# Reading a nanobody interface, edit by edit

A leucine on one of the target's helices sits amid a cluster of side chains from the starting nanobody. Nearby, a histidine, a tyrosine and a methionine extend the helical face toward a lysine-bearing loop. The target is a response regulator receiver domain-containing protein from Dyadobacter, possibly just one domain of it.

Target sequence: MKIPPFEVAIVDDNALVRHATRYMLSNNNINIAFEAENGQDCIEKMQQSSQKPDIIVLDMEMPIMTGFQAAVILKKNWPLTKIIAFSGRDDSESIRDILAAGADFFLSKHSEPAAFISLVRSASGLV

Starting nanobody: QVQLQESGGGLVQPGGSLRLSCAASGSTFPLFIMGWYRQAPGKQRELVAAIFVDGTPNYADSVKGRFTISRDNAKNTVYLQMNSLKPEDTAVYYCTALLTAWVPEYWGQGTQVTVSS

The predicted pose of the binder on its target:
């Protein structure tokens, strides 16, 4: 029995970073549910979509609605969707705060692409 | 330190063409992704085109079929060929790049493109 493909949403206000993330996912045959430019855009797309993503790669350092604020709302309303917090801040206090906000996993923006892909697959339940 | 320097902007009539260049200095490796944002007066910046180190391009819908992005990895230089220019293409065009993955991100100082009769 094949495991159904999972889908990932990309939430980041930096278009170049979103393109880089999309490129890495697509080159590893990982489906993209949607892309969003900020936390509010993400919430709206979650509300409108009949097909919820399995994973949200959520930038924590967004203006207007931070990833912290978005994570709280996402976890409350769509608790089955896993959140990978994606941040340039990777000190232990920042990681604790990110996980306390409701992120299921953390990834540093300084990580290698292979670590990103490994984490996405691990978070989806694929090996 | 990576530095990005744009060139090739200017004034052109509707329907005309321009070619933008952006040279990166301070890196001994080709940059992972290079691209172009633009910012029109009173508007937020938007990504226009990007090209990965392997030559894979991406375009905003508003420029598809009219703009072509390319790069020379030996020179760490990205080009934007802009054809069939319209007044709505008027903006400051900024070169941008990511060195290896998601950080650090580099920005040029911008070059003005004006499309007017």
């Amino acid at each position: 029995m094949k495991i159904p493909p999972f889908e990932v949403a990309i939430v980041d206000d930096n278009a170049l970073v979103r393109h880089a993330t999309r490129y890495m996912l697509s080159n590893n045959n990982i489906n993209i549910a949607f892309e969003a430019e900020n936390g509010q855009d993400c919430i709206e797309k979650m509300q409108q979509s009949s097909q919820k993503p399995d994973i949200i790669v959520l930038d924590m350092e967004m203006p207007i609605m931070t990833g912290f604020q978005a994570a709280v709302i996402l976890k409350k309303n769509w608790p089955l969707t896993k959140i990978i917090a994606f941040s340039g801040r990777d000190d232990s206090e920042s990681i604790r705060d990110i996980l306390a906000a409701g992120a299921d996993f953390f990834l540093s923006k300084h990580s290698e692409p292979a670590a990103f892909i490994s984490l996405v697959r691990s978070a989806s339940g694929l090996v | 330190q990576v530095q990005l320097q744009e060139s090739g902007g200017g004034l052109v009539q509707p329907g005309g063409s321009l070619r933008l260049s952006c040279a990166a200095s301070g890196s001994t490796f080709p940059l992972f992704i290079m691209g172009w944002y633009r910012q029109a007066p009173g508007k937020q910046r938007e990504l226009v085109a990007a090209i990965f180190v392997d030559g894979t391009p991406n375009y905003a819908d508003s420029v598809k079929g009219r703009f072509t992005i390319s790069r020379d990895n030996a020179k760490n230089t990205v080009y934007l060929q802009m054809n069939s220019l319209k007044p709505e293409d008027t903006a400051v065009y900024y070169c941008t790049a990511l060195l290896t993955a998601w950080v650090p991100e580099y920005w040029g100082q911008g070059t003005q493109v004006t499309v007017s009769s």

Numbering is sequential along each chain and follows no antibody scheme. Edited residues always belong to the binder, and the residues they touch belong to the target. All structures and rankings here are computer predictions of binding, and none is measured. Each candidate is made from the running best and compared with it.

## Thr100 to Arg

Thr100, in the binder's CDR3 loop, has no lasting contact with the target. With arginine there, the candidate ranks higher and becomes the running best. Arg100 forms a salt bridge with the target's Glu112, so its length and positive charge probably put an idle position to use.

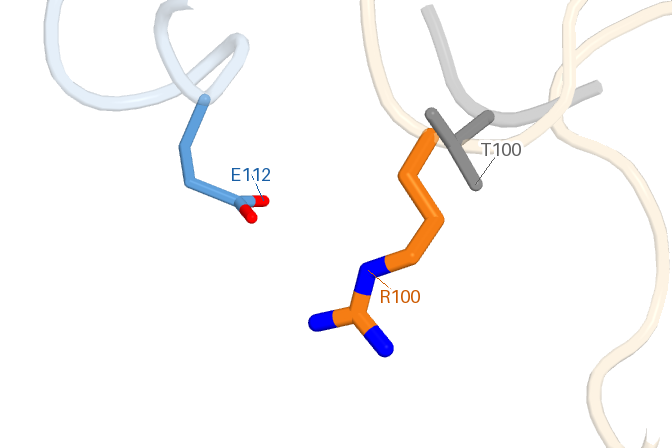
Thr100 to Arg beside Glu112, with the old side chain gray, the new one orange and target residues blue. The close-ups each come from a single predicted structure, whose polar contacts are dashed; the text goes by what most predictions agree on, which may be fewer bonds.

## Phe52 to Leu

In CDR2, Phe52 lies against the target's His19, Ala20 and Tyr23. Leucine ranks lower and is not kept. Of those partners it retains only Tyr23, although the binder's Ile33 now reaches His19. A flat aromatic ring seems to cover this helical face better than a smaller, branched side chain.

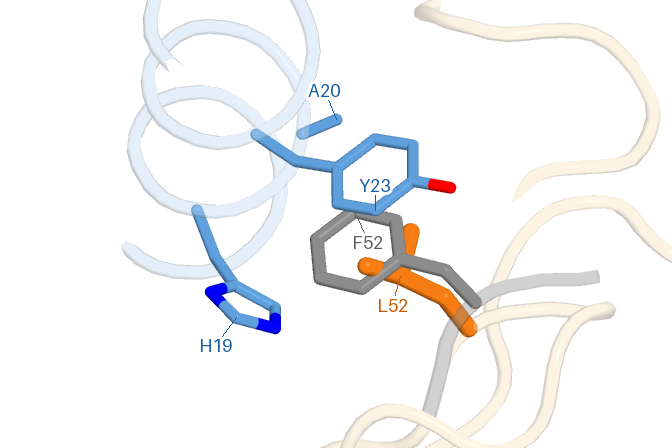
Phe52 to Leu, with the target's His19, Ala20 and Tyr23.

## Val103 to Ala

Val103 in CDR3 rests on the target's Lys109 and His110, and shares a backbone hydrogen bond with Lys109. The ranking is essentially unchanged with alanine, and valine stays. Ala103 only grazes that pair, suggesting that close contact here contributes little.

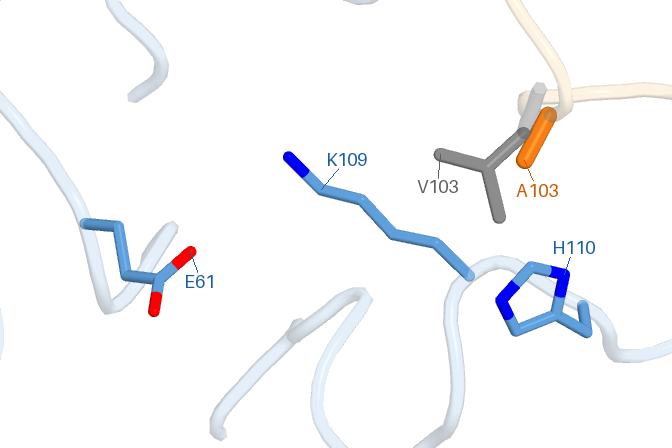
Val103 to Ala, with the target's Glu61, Lys109 and His110.

## Trp102 to Phe

Trp102 in CDR3 nestles among the target's Val17, Met24, Phe86, Lys109, Pro113 and Phe116, hydrogen bonding to Thr21 and, through its backbone, to Lys109. The phenylalanine candidate ranks lower, so tryptophan remains.

Phe102 occupies much the same pocket but loses Val17, Pro113 and the hydrogen bonds. Tryptophan likely suits this mostly nonpolar site because it combines a larger ring with an NH donor.

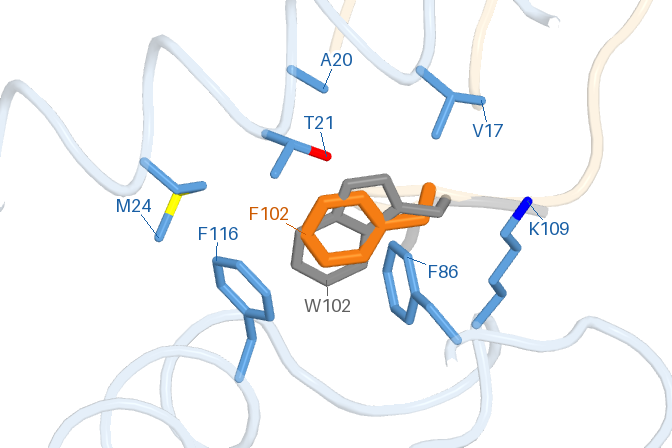
Trp102 to Phe among the target's Val17, Ala20, Thr21, Met24, Phe86, Lys109 and Phe116.

## Glu105 to Gln

Glu105 in CDR3 hydrogen bonds to the target's Asn14 and leans on Leu16. Glutamine ranks higher and is carried forward. It makes the same contacts, so they do not explain the gain. One possibility is that a neutral amide is easier to place beside nonpolar Leu16 than a charge.

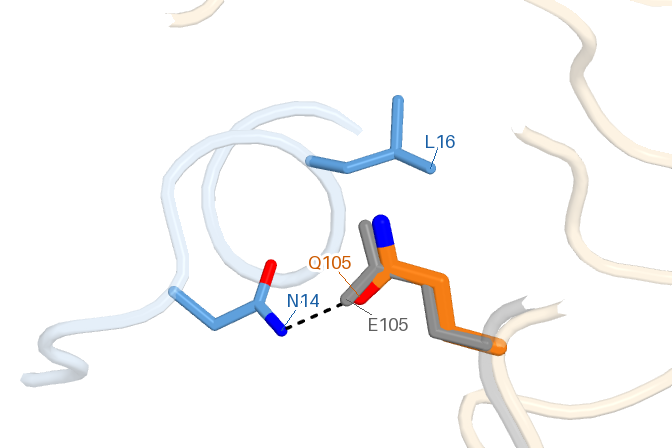
Glu105 to Gln, with the target's Asn14 and Leu16.

## Ile33 to His

Ile33 in CDR1 makes a hydrophobic contact with the target's Leu16. With histidine the candidate ranks far lower and is dropped. No reliable binding arrangement is predicted, so there are no new contacts to interpret. The polar ring may be hard to accommodate in this particular sequence.

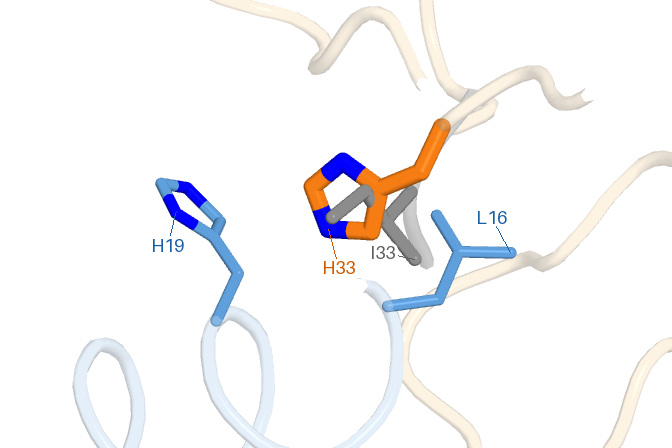
Ile33 to His near the target's Leu16 and His19.

## Phe29 to Arg, Ile33 to His and Ala101 to Pro

In CDR1, Phe29 has no stable partner and Ile33 touches the target's Leu16, while Ala101 in CDR3 meets His110. Together the edits rank higher, and all three enter the running best.

Arg29 also lacks a stable partner. His33 rests on Leu16 and hydrogen bonds to its backbone, and Pro101 sits against Met24 and Pro113. Proline may stiffen CDR3, but no single edit can take the credit. Since His33 alone ranks far lower, its effect appears to depend on the accompanying changes.

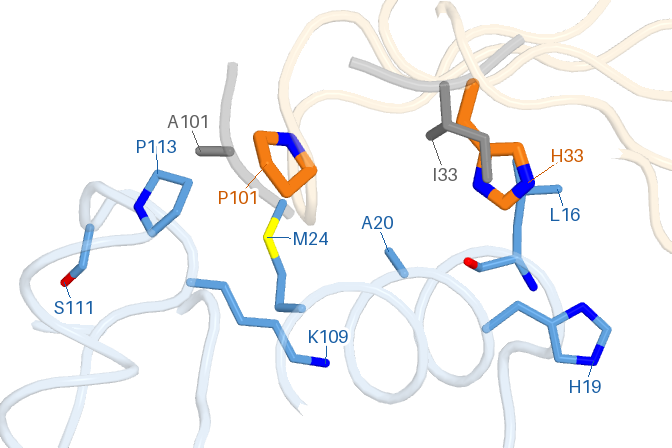
Ala101 to Pro and Ile33 to His, with the target's Leu16, His19, Ala20, Met24, Lys109, Ser111 and Pro113.

## Phe32 to Tyr

Phe32 in CDR1 contacts the target's Tyr23 and Met24. Adding a hydroxyl gives a lower ranking, and phenylalanine is retained. Tyr32 keeps Met24, loses Tyr23 and gains no hydrogen bond, so the polar group may intrude without compensation.

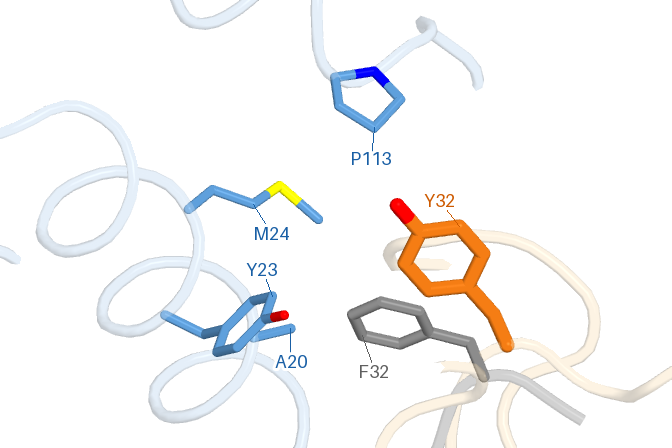
Phe32 to Tyr, with the target's Ala20, Tyr23, Met24 and Pro113.

## Leu98 to Phe

Leu98 in CDR3 lies on the target's Leu16 and Val17. Phenylalanine ranks higher, giving a new running best.

Yet Phe98 merely brushes Leu16. Elsewhere, the binder's Arg29 gains a salt bridge with Glu112 and its Phe32 trades Tyr23 for Pro113, while its His33 loses the hydrogen bond to Leu16. The benefit may be indirect, with the bulkier ring changing how the loops settle.

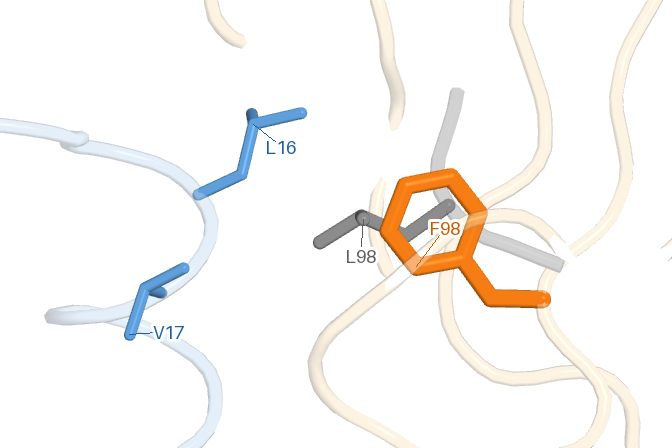
Leu98 to Phe, with the target's Leu16 and Val17.

## Phe52 to Asn

Phe52 in CDR2 still spans the target's His19, Ala20 and Tyr23. Asparagine ranks far lower and is set aside. It hydrogen bonds to His19 and touches Tyr23, but loses Ala20, and the binder's Arg29 loses its salt bridge. A hydrogen bond apparently cannot replace the ring's broad nonpolar surface.

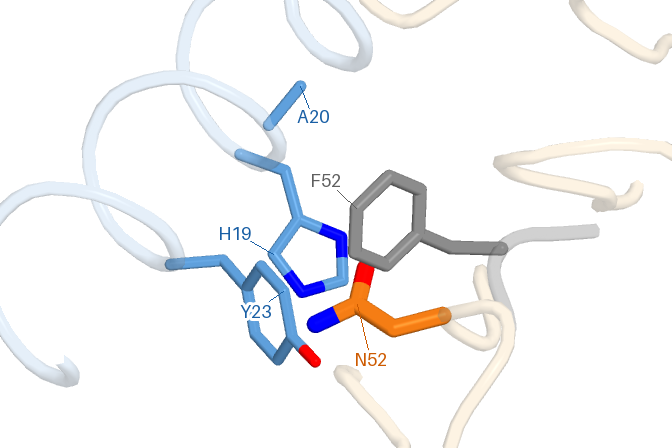
Phe52 to Asn, with the target's His19, Ala20 and Tyr23.

## Asp54 to Gln, Asn58 to Phe and Trp102 to Ile

In CDR2, Asp54 hydrogen bonds to the target's His19 and Asn58 touches Leu16, while Trp102 in CDR3 fills the pocket by Thr21. The combination ranks far lower, and none of it is kept. No dependable pose emerges. Losing tryptophan is a plausible cause, given the phenylalanine result, but the edits cannot be separated.

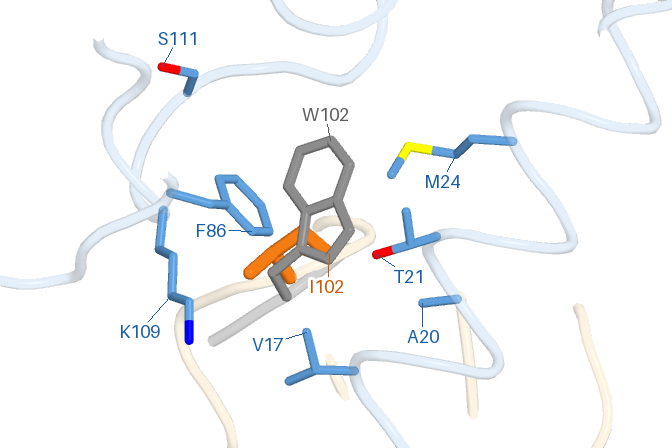
Trp102 to Ile, with the target's Val17, Ala20, Thr21, Met24, Phe86, Lys109 and Ser111.

## Pro101 to Val

Pro101 in CDR3 sits against the target's Met24 and Pro113. Valine sends the candidate far lower in the ranking, so proline stays. Val101 keeps those partners and adds Ala20, but the binder's Trp102 loses Met24 and its Phe32 loses Pro113. Proline's compact, backbone-restraining ring may help position these neighbours.

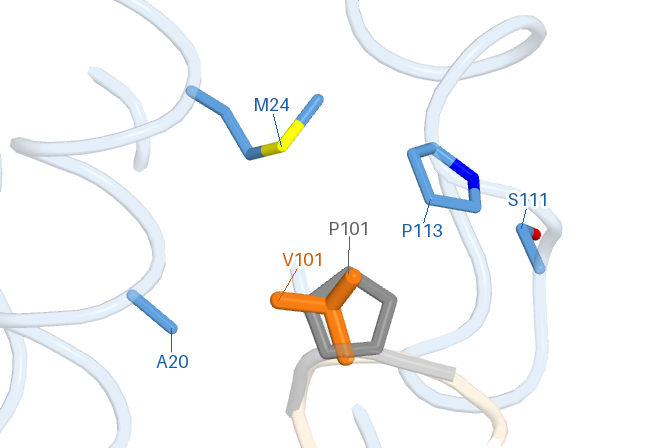
Pro101 to Val, with the target's Ala20, Met24, Ser111 and Pro113.

## Phe52 to Leu, Arg100 to Gln and Pro101 to Leu

Phe52 in CDR2 covers the target's His19, Ala20 and Tyr23. In CDR3, Arg100 runs along His110, Ser111 and Glu112, and Pro101 meets Met24 and Pro113. This candidate ranks far lower, leaving the running best in place.

The pose moves. Leu52 loses Ala20, Leu101 gains it, and Gln100 scarcely reaches His110. Glu112 loses its salt bridges to the binder's positions 29 and 100, which probably matters, though any of the edits could contribute.

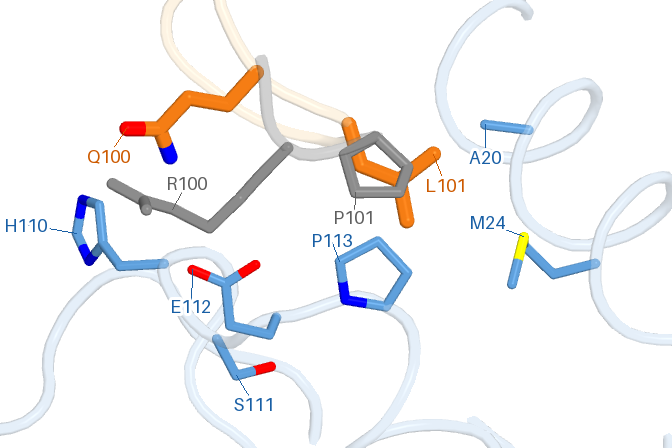
Pro101 to Leu and Arg100 to Gln, with the target's Ala20, Met24, His110, Ser111, Glu112 and Pro113.

## Phe52 to Ala

This edit removes the CDR2 ring lying over the target's His19, Ala20 and Tyr23. The result ranks far lower and is discarded. Ala52 touches only Tyr23, although the binder's His33 picks up Ala20 and Tyr23. That leucine costs less than alanine or asparagine, albeit in an earlier design, suggests a need for nonpolar bulk.

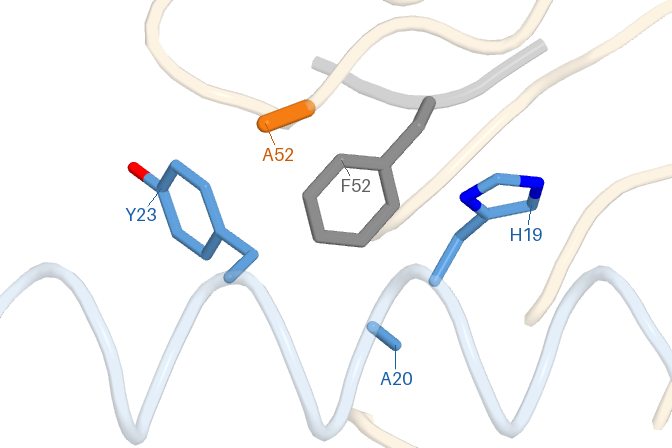
Phe52 to Ala, with the target's His19, Ala20 and Tyr23.

## Val53 to Pro

Val53 in CDR2 makes only glancing contact with the target's Tyr23. Proline ranks far lower and is not adopted. Its own contact is just as faint, but the binder's Asp54 loses its hydrogen bond to His19 and its Trp102 loses Met24. Proline restricts the backbone and lacks an amide NH, so it may distort CDR2.

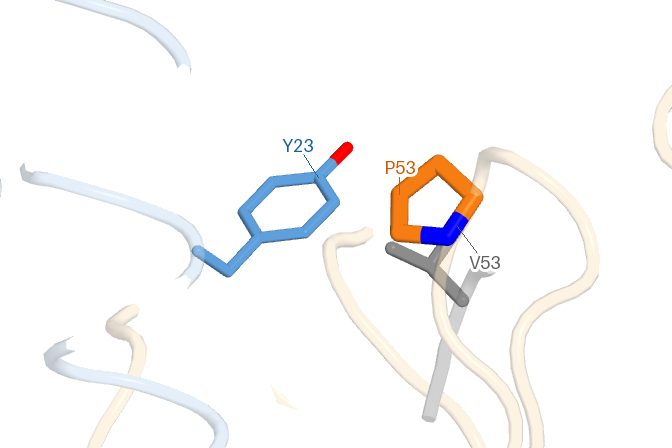
Val53 to Pro beside the target's Tyr23.

## Pro101 to Leu

Leucine alone now replaces the CDR3 proline that touches the target's Met24 and Pro113. The candidate ranks far lower, and the running best stands. Leu101 adds Ala20 to those contacts, while the binder's Phe32 loses Met24 and Pro113. As with valine, crowding or a looser backbone may be responsible. This edit could by itself account for much of the drop in the earlier combination containing it.

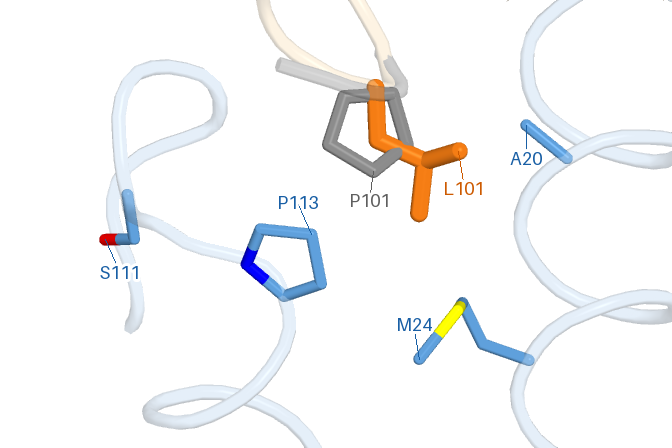
Pro101 to Leu, with the target's Ala20, Met24, Ser111 and Pro113.

## Asp54 to Arg

Asp54 in CDR2 hydrogen bonds to the target's His19. Reversing its charge ranks far lower, and aspartate is kept. Arg54 finds no consistent partner, and the binder's Arg29 loses its salt bridge. A short acidic side chain likely suits the histidine better than a long positive one.

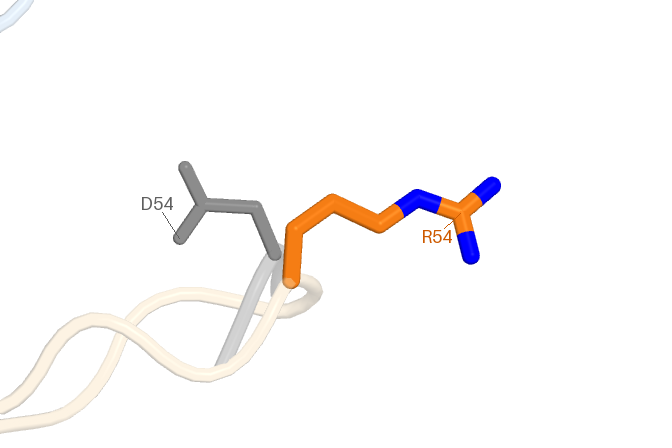
Asp54 to Arg, with the old binder laid onto the new pose and no target residue near enough to draw.

## Phe52 to Leu, Phe98 to Tyr and Arg100 to Lys

Phe52 in CDR2 covers the target's His19, Ala20 and Tyr23. In CDR3, Phe98 skims Leu16, and Arg100 hydrogen bonds to the His110 backbone and pairs with Glu112. These conservative edits together rank lower and are not carried forward.

Leu52 and Tyr98 keep their predecessors' partners. Lys100 keeps the hydrogen bond and salt bridge but no longer lies along His110 and Ser111. Leu52 is a suspect, having ranked lower alone, but the other edits are not tested separately.

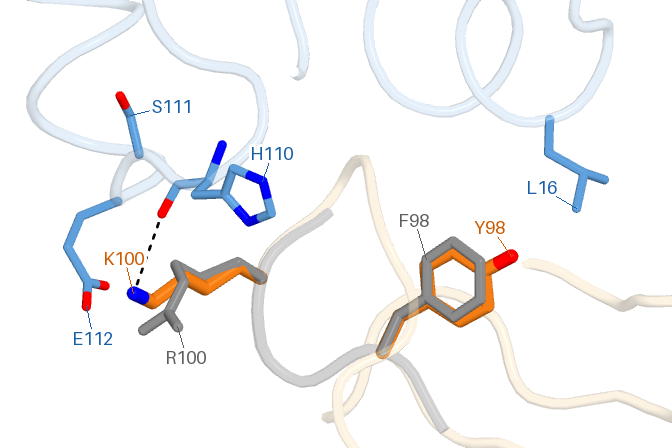
Arg100 to Lys and Phe98 to Tyr, with the target's Leu16, His110, Ser111 and Glu112.

## The resulting design

The overall best is the candidate that introduces Phe98, and it also carries Arg29, His33, Arg100, Pro101 and Gln105. It ranks far higher than the start, and its interface is predicted with confidence.

Final nanobody: QVQLQESGGGLVQPGGSLRLSCAASGSTRPLFHMGWYRQAPGKQRELVAAIFVDGTPNYADSVKGRFTISRDNAKNTVYLQMNSLKPEDTAVYYCTAFLRPWVPQYWGQGTQVTVSS

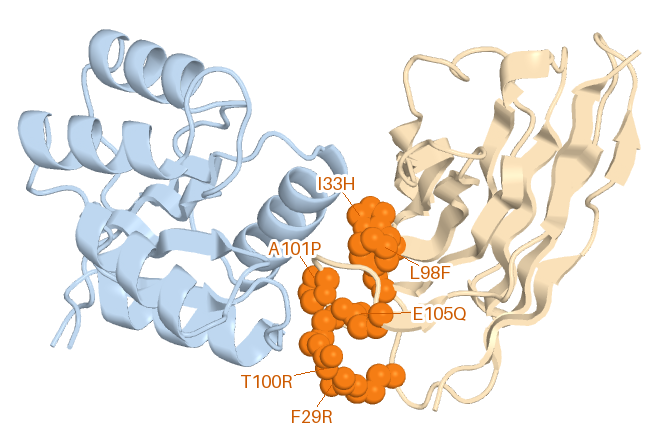
The whole final complex, with the target pale blue, the binder pale orange and side chains that differ from the start as orange spheres.

## What this target wants from a binder

The predictions favor two aromatic anchors on the binder: Trp102 in the pocket around the target's Thr21, Met24 and Phe86, and Phe52 across His19, Ala20 and Tyr23. They also favor arginine at binder position 100, facing Glu112, and aspartate at 54, facing His19. The binder's Phe32 and Pro101 cover Met24 and Pro113, with proline preferred to valine or leucine.

The binder's Phe98 and neutral Gln105 are favored for less evident reasons, since neither has a firm contact in the final model. Its Arg29 and His33 are supported only in combination with Pro101, and position 103 tolerates alanine.

The predictions argue against shrinking either anchor, adding a hydroxyl at binder position 32, placing proline at 53 or reversing the charge at 54. An edit that gains a contact of its own can still rank lower, so check what its neighbours lose.